The target is an NAD(P)H-dependent oxidoreductase from a Verrucomicrobiota bacterium.

Target sequence: MSYLLAISGHPNKFSRPGFLLQALARHLYPYQIELKAAYAIDFKPEAPEAPARLNDLVGLIRNARGIFLLAPVPKEDWIGSLKTLHDHLPDRVFQYKPVLVVGSGGFVGEMQDLERSLAPNLERLAAHLSLASVHVGVKNWDFVGDQPPSLTVGTEARLADAIRRFCGQAAEAVRLSEAA

Starting minibinder sequence: MSKKNRIEFYLGDMLIKLRKIKGLWHVSFINKDGIEVTVKLKTPLSPEKAVKLAKFIYEQFFA

The two are predicted to dock like this:
């Protein structure tokens, strides 16, 4: 019943799960909580099914204990699918929910630009940001022949720590909501 | 054949440089602003396989 929601802003869905979603799921296993995924690329605001898809996503967000926001880095601009989706979400939809931004790919400076560009939307949506966003760039992976890429040992440790802090924030957010 | 230890090409606006150092390929990804990140491929590879892996990394992390 309890679950965390990953909202992916990537322009494609290589496989379900992707390398990053698989890594998140591995680190979440000790917490015995389900990880669900939604994809911004599936939201086409001009499509006739867009209102129903948006309504379904809003329901997923409202029932989630916390949100991973998986943002592609680099991008020429972040106004693609991820911004388009966020612009259509109801105000304060992330209220009482921790949000952890995980940027994938690109360069460190581009991650900082992405964070700055997301901030107004995350504020409008009342996101309770985790203290530290995570950047998983190309240097955070080991590449061995044609094997699937694996995270470096240091990156595994950083991700585990970020998830530990995020899950603590999710538990605290529930307590605060119940006390109101 | 004897000089296949440096390879350069573009994918989009990204310059990709491969350099073989002590048997292993180092792949640099350089954007249009000149910002560079370099990764070391952990397994000896032929030049052809190294290029294939560099293109895969580009697709997953930069495209």
């Amino acid at each position: 019943m309890s679950y965390l929601l990953a909202i992916s802003g990537h322009p494609n869905k290589f496989s379900r799960p992707g390398f990053l979603l698989q890594a998140l799921a591995r680190h979440l296993y000790p917490y015995q909580i389900e990880l669900k995924a939604a994809y911004a690329i599936d939201f086409k605001p001009e499509a006739p099914e867009a209102p129903a898809r948006l309504n379904d996503l809003v329901g997923l967000i409202r029932n989630a204990r916390g949100i991973f926001l998986l943002a592609p880095v680099p991008k020429e601009d972040w106004i693609g699918s991820l911004k388009t989706l966020h612009d259509h979400l109801p105000d304060r939809v992330f209220q009482y929910k921790p949000v952890l931004v995980v940027g994938s790919g690109g360069f460190v400076g581009e991650m900082q630009d992405l964070e700055r560009s997301l901030a107004p939307n995350l504020e409008r949506l009342a996101a309770h940001l985790s203290l530290a966003s995570v950047h998983v760039g190309v240097k955070n992976w080991d590449f061995v022949g044609d094997q699937p890429p694996s995270l470096t040992v240091g990156t595994e440790a950083r991700l585990a720590d970020a998830i530990r802090r995020f899950c603590g924030q999710a538990a605290e957010a529930v307590r605060l909501s119940e006390a109101a | 054949m004897s000089k296949k230890n440096r390879i350069e090409f573009y994918l989009g606006d990204m310059l990709i440089k491969l350099r073989k150092i002590k048997g292993l390929w180092h792949v640099s990804f350089i954007n249009k602003d000149g910002i560079e990140v370099t990764v070391k491929l952990k397994t000896p590879l032929s030049p052809e396989k190294a290029v294939k892996l560099a293109k895969f990394i580009y697709e997953q992390f930069f495209a």

All structures and effects on binding here are a structure prediction model's best guesses, and none has been measured.

With I35N/T43S, the binder likely ranks above the starting design. On its fourth strand, Asn35 lies against the target's Phe107 just as isoleucine did. In a binder loop, Thr43 only grazed the target's Val144 and Gly145, whereas Ser43 hydrogen-bonds to the Gly145 backbone. That bond may help, though the swaps are not separated. This mutant becomes the current lead.

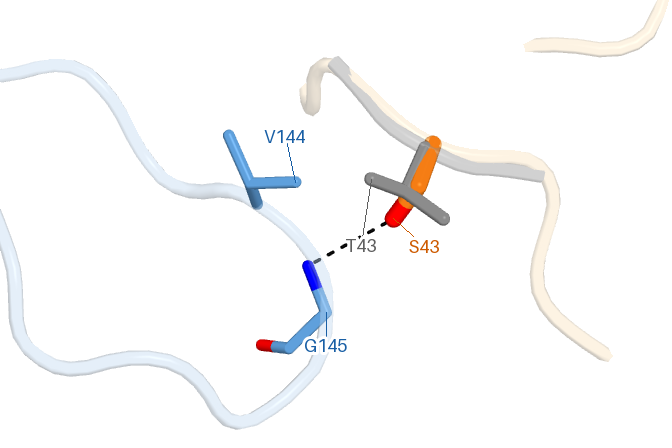
T43S beside the target's Val144 and Gly145, with the old side chain gray, the new one orange and target residues blue. Each close-up shows one of several predicted models, with close polar atoms joined by dashes; a bond that most other predictions lack is treated as absent in the text.

With K42R, the predicted hold on the target is essentially unchanged. Arginine keeps this loop residue's salt bridge to the target's Asp142 and its backbone hydrogen bond to Phe143, while adding contact with Asp142 and Val144. Either positive side chain seems to serve, and Lys42 stays.

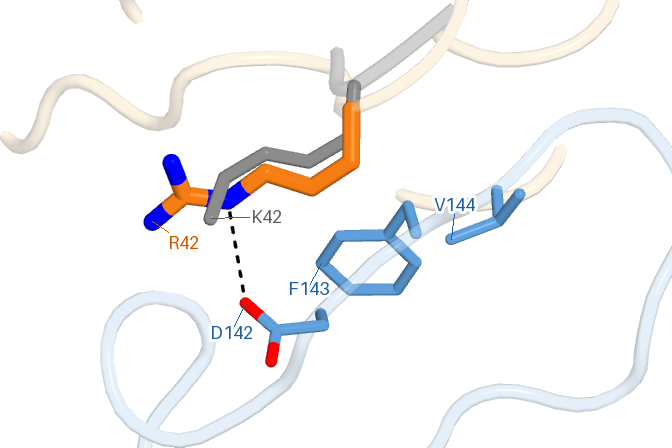
K42R with the target's Asp142, Phe143 and Val144.

Basically, S43P pushes predicted binding nowhere. Proline has no hydroxyl to offer the target's Gly145, but the binder's Lys42 gains a backbone hydrogen bond to that residue, perhaps compensating. Ser43 stays.

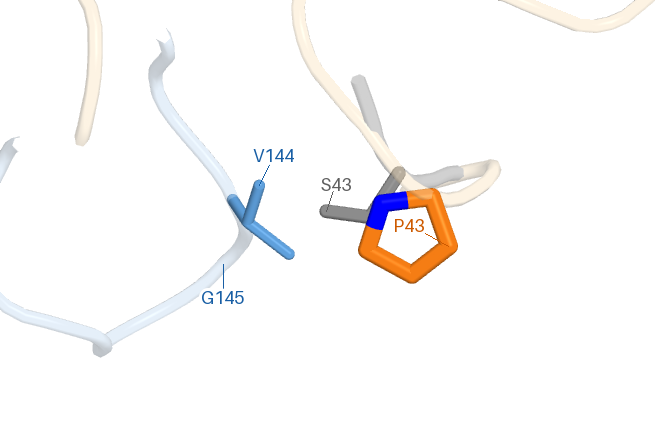
S43P next to the target's Val144 and Gly145.

Modeling suggests that, upon F61Q, the binder gains affinity. Phe61, on the binder's helix, lay against the target's Arg16, Phe19, Trp141, Phe143 and Pro149. Gln61 instead touches Gly105 and Val138, hydrogen-bonds to the Val138 backbone and keeps the main-chain bond to Gly106. The binder's Leu53 and Phe56 now meet the target's Phe143, although Lys42 and Ser43 lose their hydrogen bonds. The new polar anchor and repacking presumably outweigh those losses, and this mutant takes the lead.

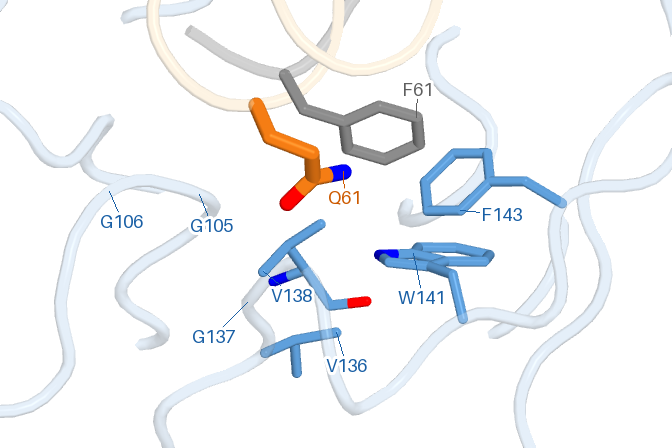
F61Q among the target's Gly105, Gly106, Val138, Trp141 and Phe143.

Introduced into this binder, M14G/K42M/F62M/A63S is a major predicted setback. The model cannot place the mutant reliably, so its contacts are unknown. The swaps remove the second-strand methionine that touched the target's Phe107, the charge that paired with Asp142, and the ring that covered Gly106, Phe107 and Val138; the binder's Ala63 had no lasting contact. Glycine may also weaken the sheet. None is kept.

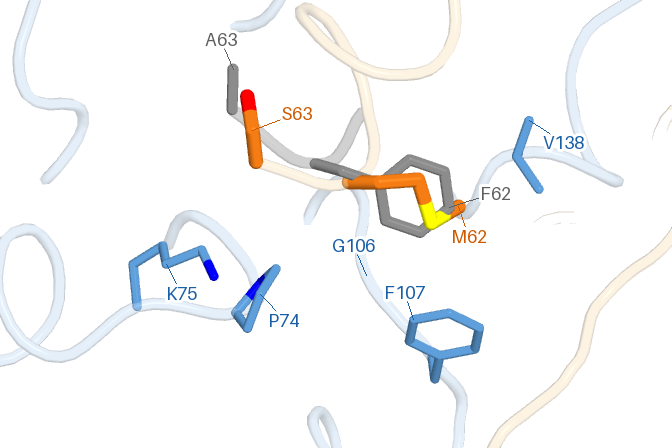
F62M/A63S near the target's Pro74, Gly106, Phe107 and Val138.

For F62Y, the predicted outcome is a loss of affinity. At the end of the binder's helix, tyrosine covers the same target residues, Gly106, Phe107 and Val138. Nearby, the backbones of binder Gln60 and Gln61 gain hydrogen bonds to Arg16, while Phe56 leaves the target's Pro149 and Gln61 leaves Gly105. These mixed shifts do not clearly explain the loss. The current lead keeps Phe62.

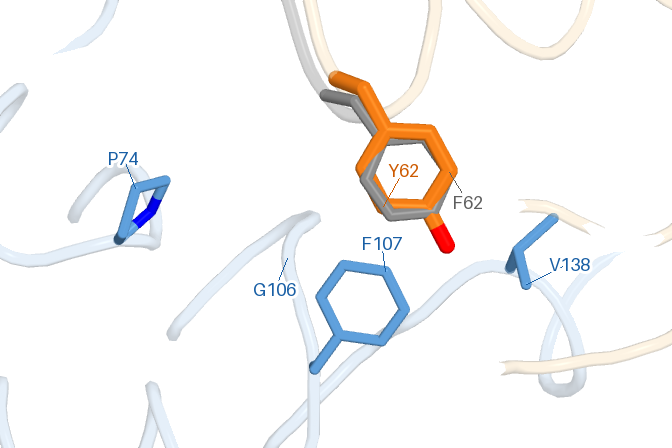
F62Y with the target's Pro74, Gly106, Phe107 and Val138.

With T38R/I57L, the binder likely ranks far below the current lead. No dependable complex emerges. Thr38, on the fourth strand, only brushed the target's Lys139, and Ile57, on the helix, rested against Phe143. Arginine might repel that lysine, or leucine might fit poorly, but the pair cannot be disentangled. Both are dropped.

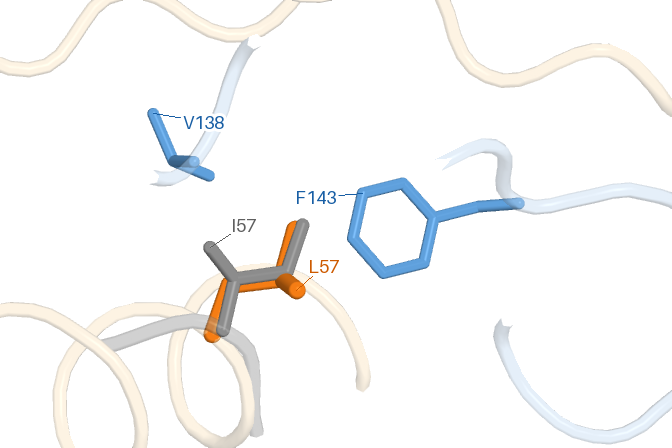
I57L beside the target's Val138 and Phe143.

With N35E/V37D/F56W/Q61F, the modeled hold on the target tightens. On the fourth strand, Glu35 keeps contact with the target's Phe107 and adds a hydrogen bond to the Gly109 backbone. Asp37 retains valine's contacts with Phe107, Val138 and Lys139 and forms a salt bridge with that lysine. On the helix, Trp56 covers Phe143 and Pro149 but loses Phe19, while Phe61 trades glutamine's bond to Val138 for contact with Arg16, Trp141 and Phe143.

The binder's Lys42 and Ser43 also recover their hydrogen bonds and Gln60 gains one to the target's Ser15, while Leu53 leaves Phe143. No single swap can be credited, and all four enter the current lead.

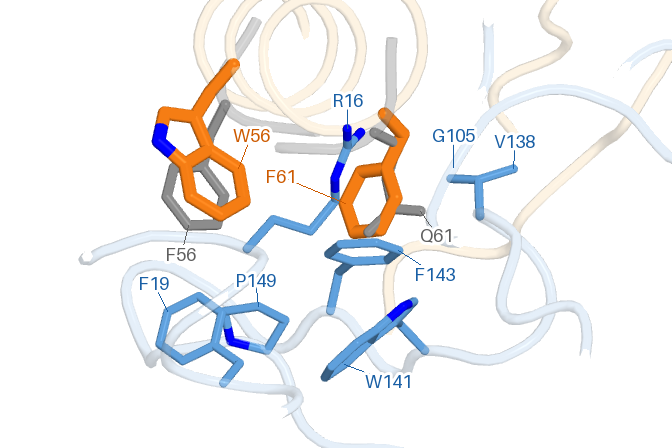
Q61F/F56W among the target's Arg16, Phe19, Val138, Trp141, Phe143 and Pro149.

Basically, D33E/E35S/S43P/W56F pushes predicted binding downward. Binder loop position 33 stays clear of the target. Ser35 loses the bond to the target's Gly109, Phe56 misses Phe143, and Pro43 again leaves Lys42 to bond with Gly145. The Lys42 salt bridge to Asp142 and the Gln60 bond to Ser15 also vanish. Proline alone was tolerated earlier, so the other swaps or the combination may be responsible. The lead is unchanged.

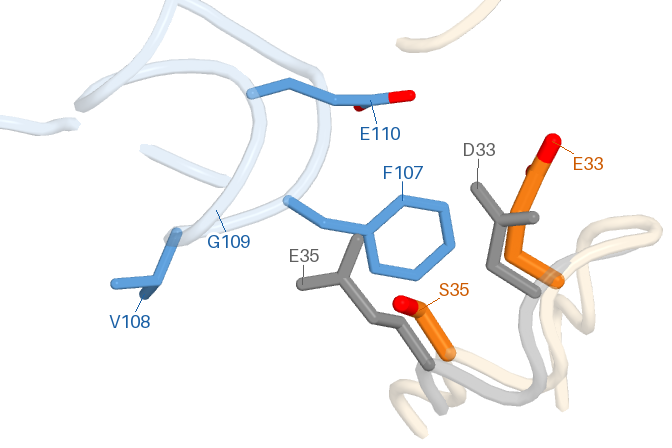
E35S/D33E near the target's Phe107, Val108, Gly109 and Glu110.

Modeling suggests that, upon F61Q in this newer background, the binder retains its affinity. Glutamine again exchanges aromatic contact with the target's Trp141 and Phe143 for a hydrogen bond to the Val138 backbone, and the binder's Trp56 reaches Phe19. The two arrangements seem comparable here, which suggests that restoring Phe61 did not drive the earlier gain. Phe61 stays.

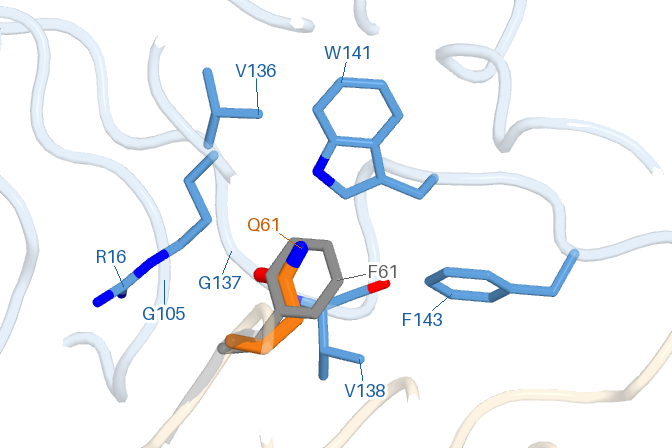
F61Q with the target's Arg16, Gly105, Val138, Trp141 and Phe143.

Introduced into this binder, E35N/S46P/F61Q/F62Y is predicted to be neutral. Asn35 gives up the bond to the target's Gly109, and loop residue Pro46 remains away from the interface. Gln61 bonds to the Val138 backbone again, Tyr62 keeps phenylalanine's partners, and Lys42 gains contact with the target's Phe143 and Val144. The Gly109 bond appears dispensable in this combination. None of the swaps is adopted.

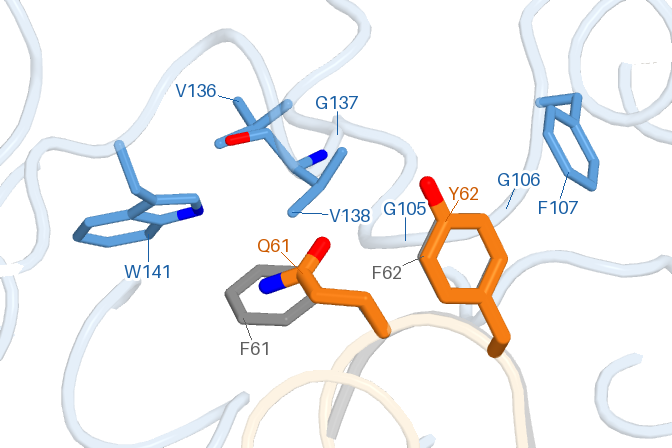
F61Q/F62Y beside the target's Gly106, Phe107, Val138 and Trp141.

For D37N/Q60R, the predicted outcome is lower affinity. Asn37 replaces the salt bridge to the target's Lys139 with a hydrogen bond to the Gly106 backbone. On the helix, Arg60 merely touches Ser15, losing the hydrogen bonds to Ser15 and Arg16. The binder's Trp56 leaves Phe143, while Phe61 gains Phe19. Removing a negative charge and adding a positive one near Lys139 and Arg16 plausibly hurts, and both swaps are discarded.

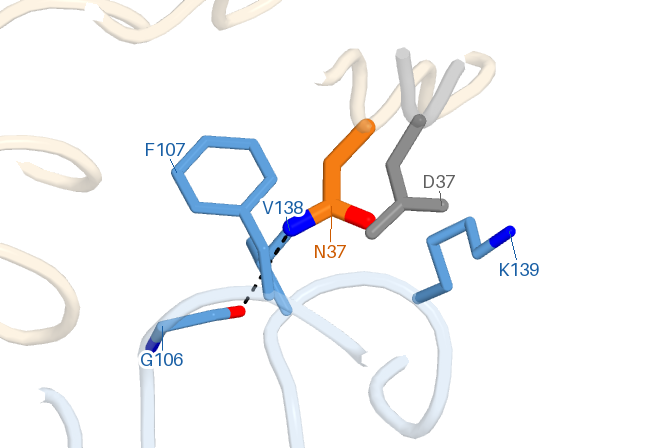
D37N among the target's Gly106, Phe107, Val138 and Lys139.

With V39I/F62Y, the binder likely ranks above the current lead. Ile39, on the fourth strand, meets the same target residues as valine: Val138, Lys139 and Phe143. Tyr62 likewise keeps its partners, and the binder's Lys42 adds contact with Val144. Since F62Y alone hurt an earlier design, fuller packing by isoleucine is a tempting explanation, but V39I is not tested alone. Both swaps carry forward.

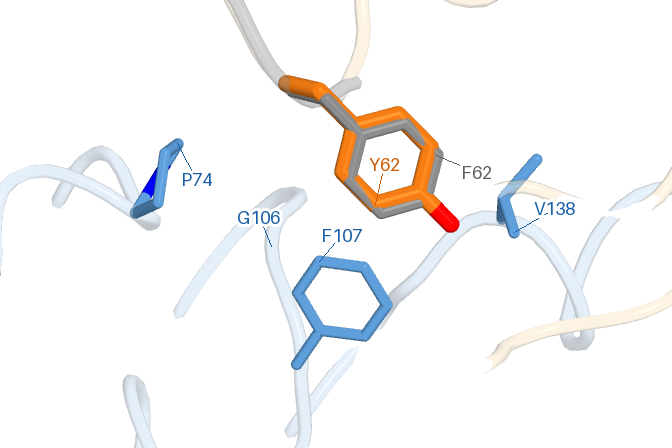
F62Y against the target's Pro74, Gly106, Phe107 and Val138.

With F29V/E35V/I57Y/F61Y, the predicted hold on the target loosens sharply. The model finds no trustworthy placement. Phe29, on the third strand, only skimmed the target's Phe107 and Val138, but may support the binder's core. Valine removes Glu35's bond to Gly109, along with its possible repulsion from Glu110. The tyrosines enlarge two helix residues that faced Phe143 and could crowd it. The lead stands.

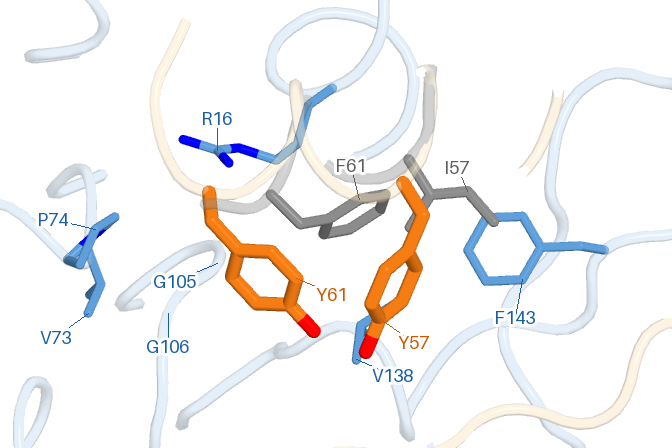
F61Y/I57Y laid onto the earlier design's pose, near the target's Arg16, Gly106, Val138 and Phe143.

Basically, I39Q/F61Y pushes predicted binding far downward. Gln39 hydrogen-bonds to the backbone of the target's Trp141 but loses Lys139, and Tyr61 loses Gly105 and Gly137. Contact with the target's Val138 passes from binder Asp37 to Ile57. A polar group at 39 may suit the greasy Val138 and Phe143 surface poorly, or the hydroxyl at 61 may lack room, even though the slimmer glutamine fits there. Neither is kept.

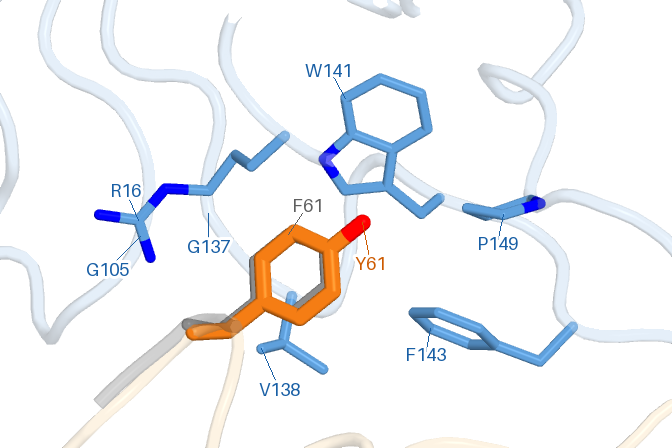
F61Y among the target's Arg16, Gly105, Gly137, Val138, Trp141 and Phe143.

Modeling suggests that, upon T38S, the binder's affinity stays about the same. Both side chains only brush the target's Lys139, so the missing methyl group probably matters little. Thr38 stays.

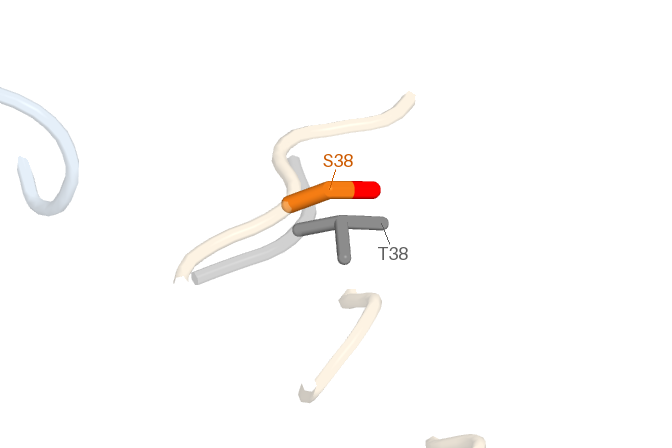
T38S, with no target residue close enough to be drawn.

Introduced into this binder, N31V/E36V is a predicted setback. Third-strand Val31 touches the target's Phe107 as asparagine did, and fourth-strand position 36 remains at its fringe. The contacts do not explain the decline, and both swaps are dropped.

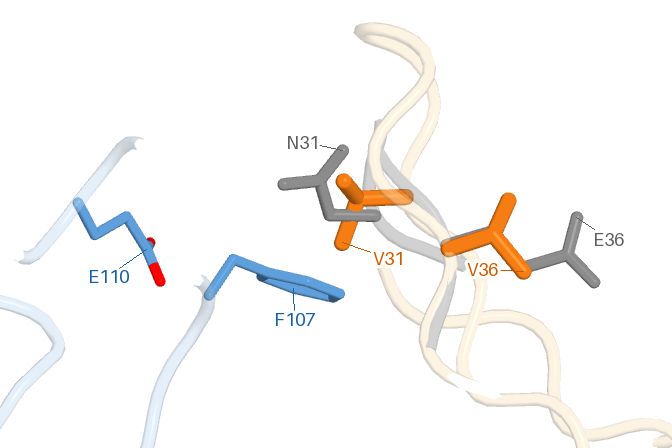
N31V/E36V near the target's Phe107 and Glu110.

The best design overall is the V39I/F62Y mutant, which differs from the start by I35E/V37D/V39I/T43S/F56W/F62Y. Its interface is modeled with confidence, and it is predicted to bind far better than the starting design.

Final sequence: MSKKNRIEFYLGDMLIKLRKIKGLWHVSFINKDGEEDTIKLKSPLSPEKAVKLAKWIYEQFYA

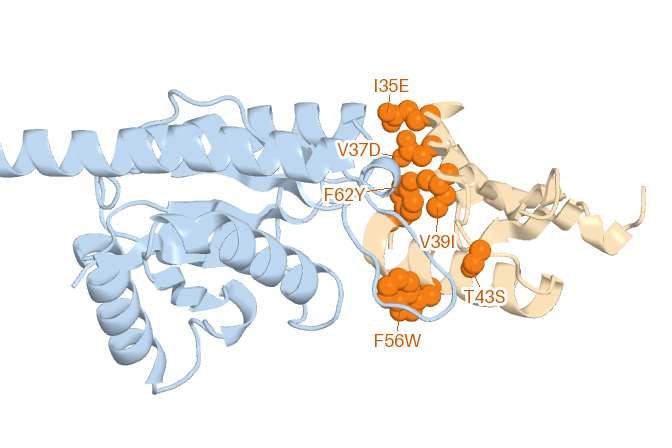
The final complex, with the target pale blue, the binder pale orange and side chains that differ from the start as orange spheres.

The predictions favor a binder that covers the target's Phe107, Val138 and Phe143. Binder positions 14, 31, 35 and 37 surround Phe107, with an aromatic ring at 62; whether tyrosine works there depends on the background. Isoleucines at 39 and 57 and tryptophan at 56 supply nonpolar surface for Phe143. Position 61 takes either phenylalanine for packing or glutamine for a hydrogen bond to the Val138 backbone, and both keep the main-chain bond to Gly106.

Around this patch, the favored design places glutamate at 35 by the target's Gly109, aspartate at 37 by Lys139 and glutamine at 60 by Arg16. Position 42, beside Asp142, accepts lysine or arginine, and 43, beside Gly145, accepts serine or proline. The salt bridges seen along the way are absent from the final model, so they may not be essential.

The predictions argue against tyrosine at 61, glutamine at 39, replacing Ile57, arginine at 38 or 60, valines at 31 and 36, and shrinking Met14 or Phe29. Each of these warnings comes from combined swaps, so it marks a risk and does not identify a cause.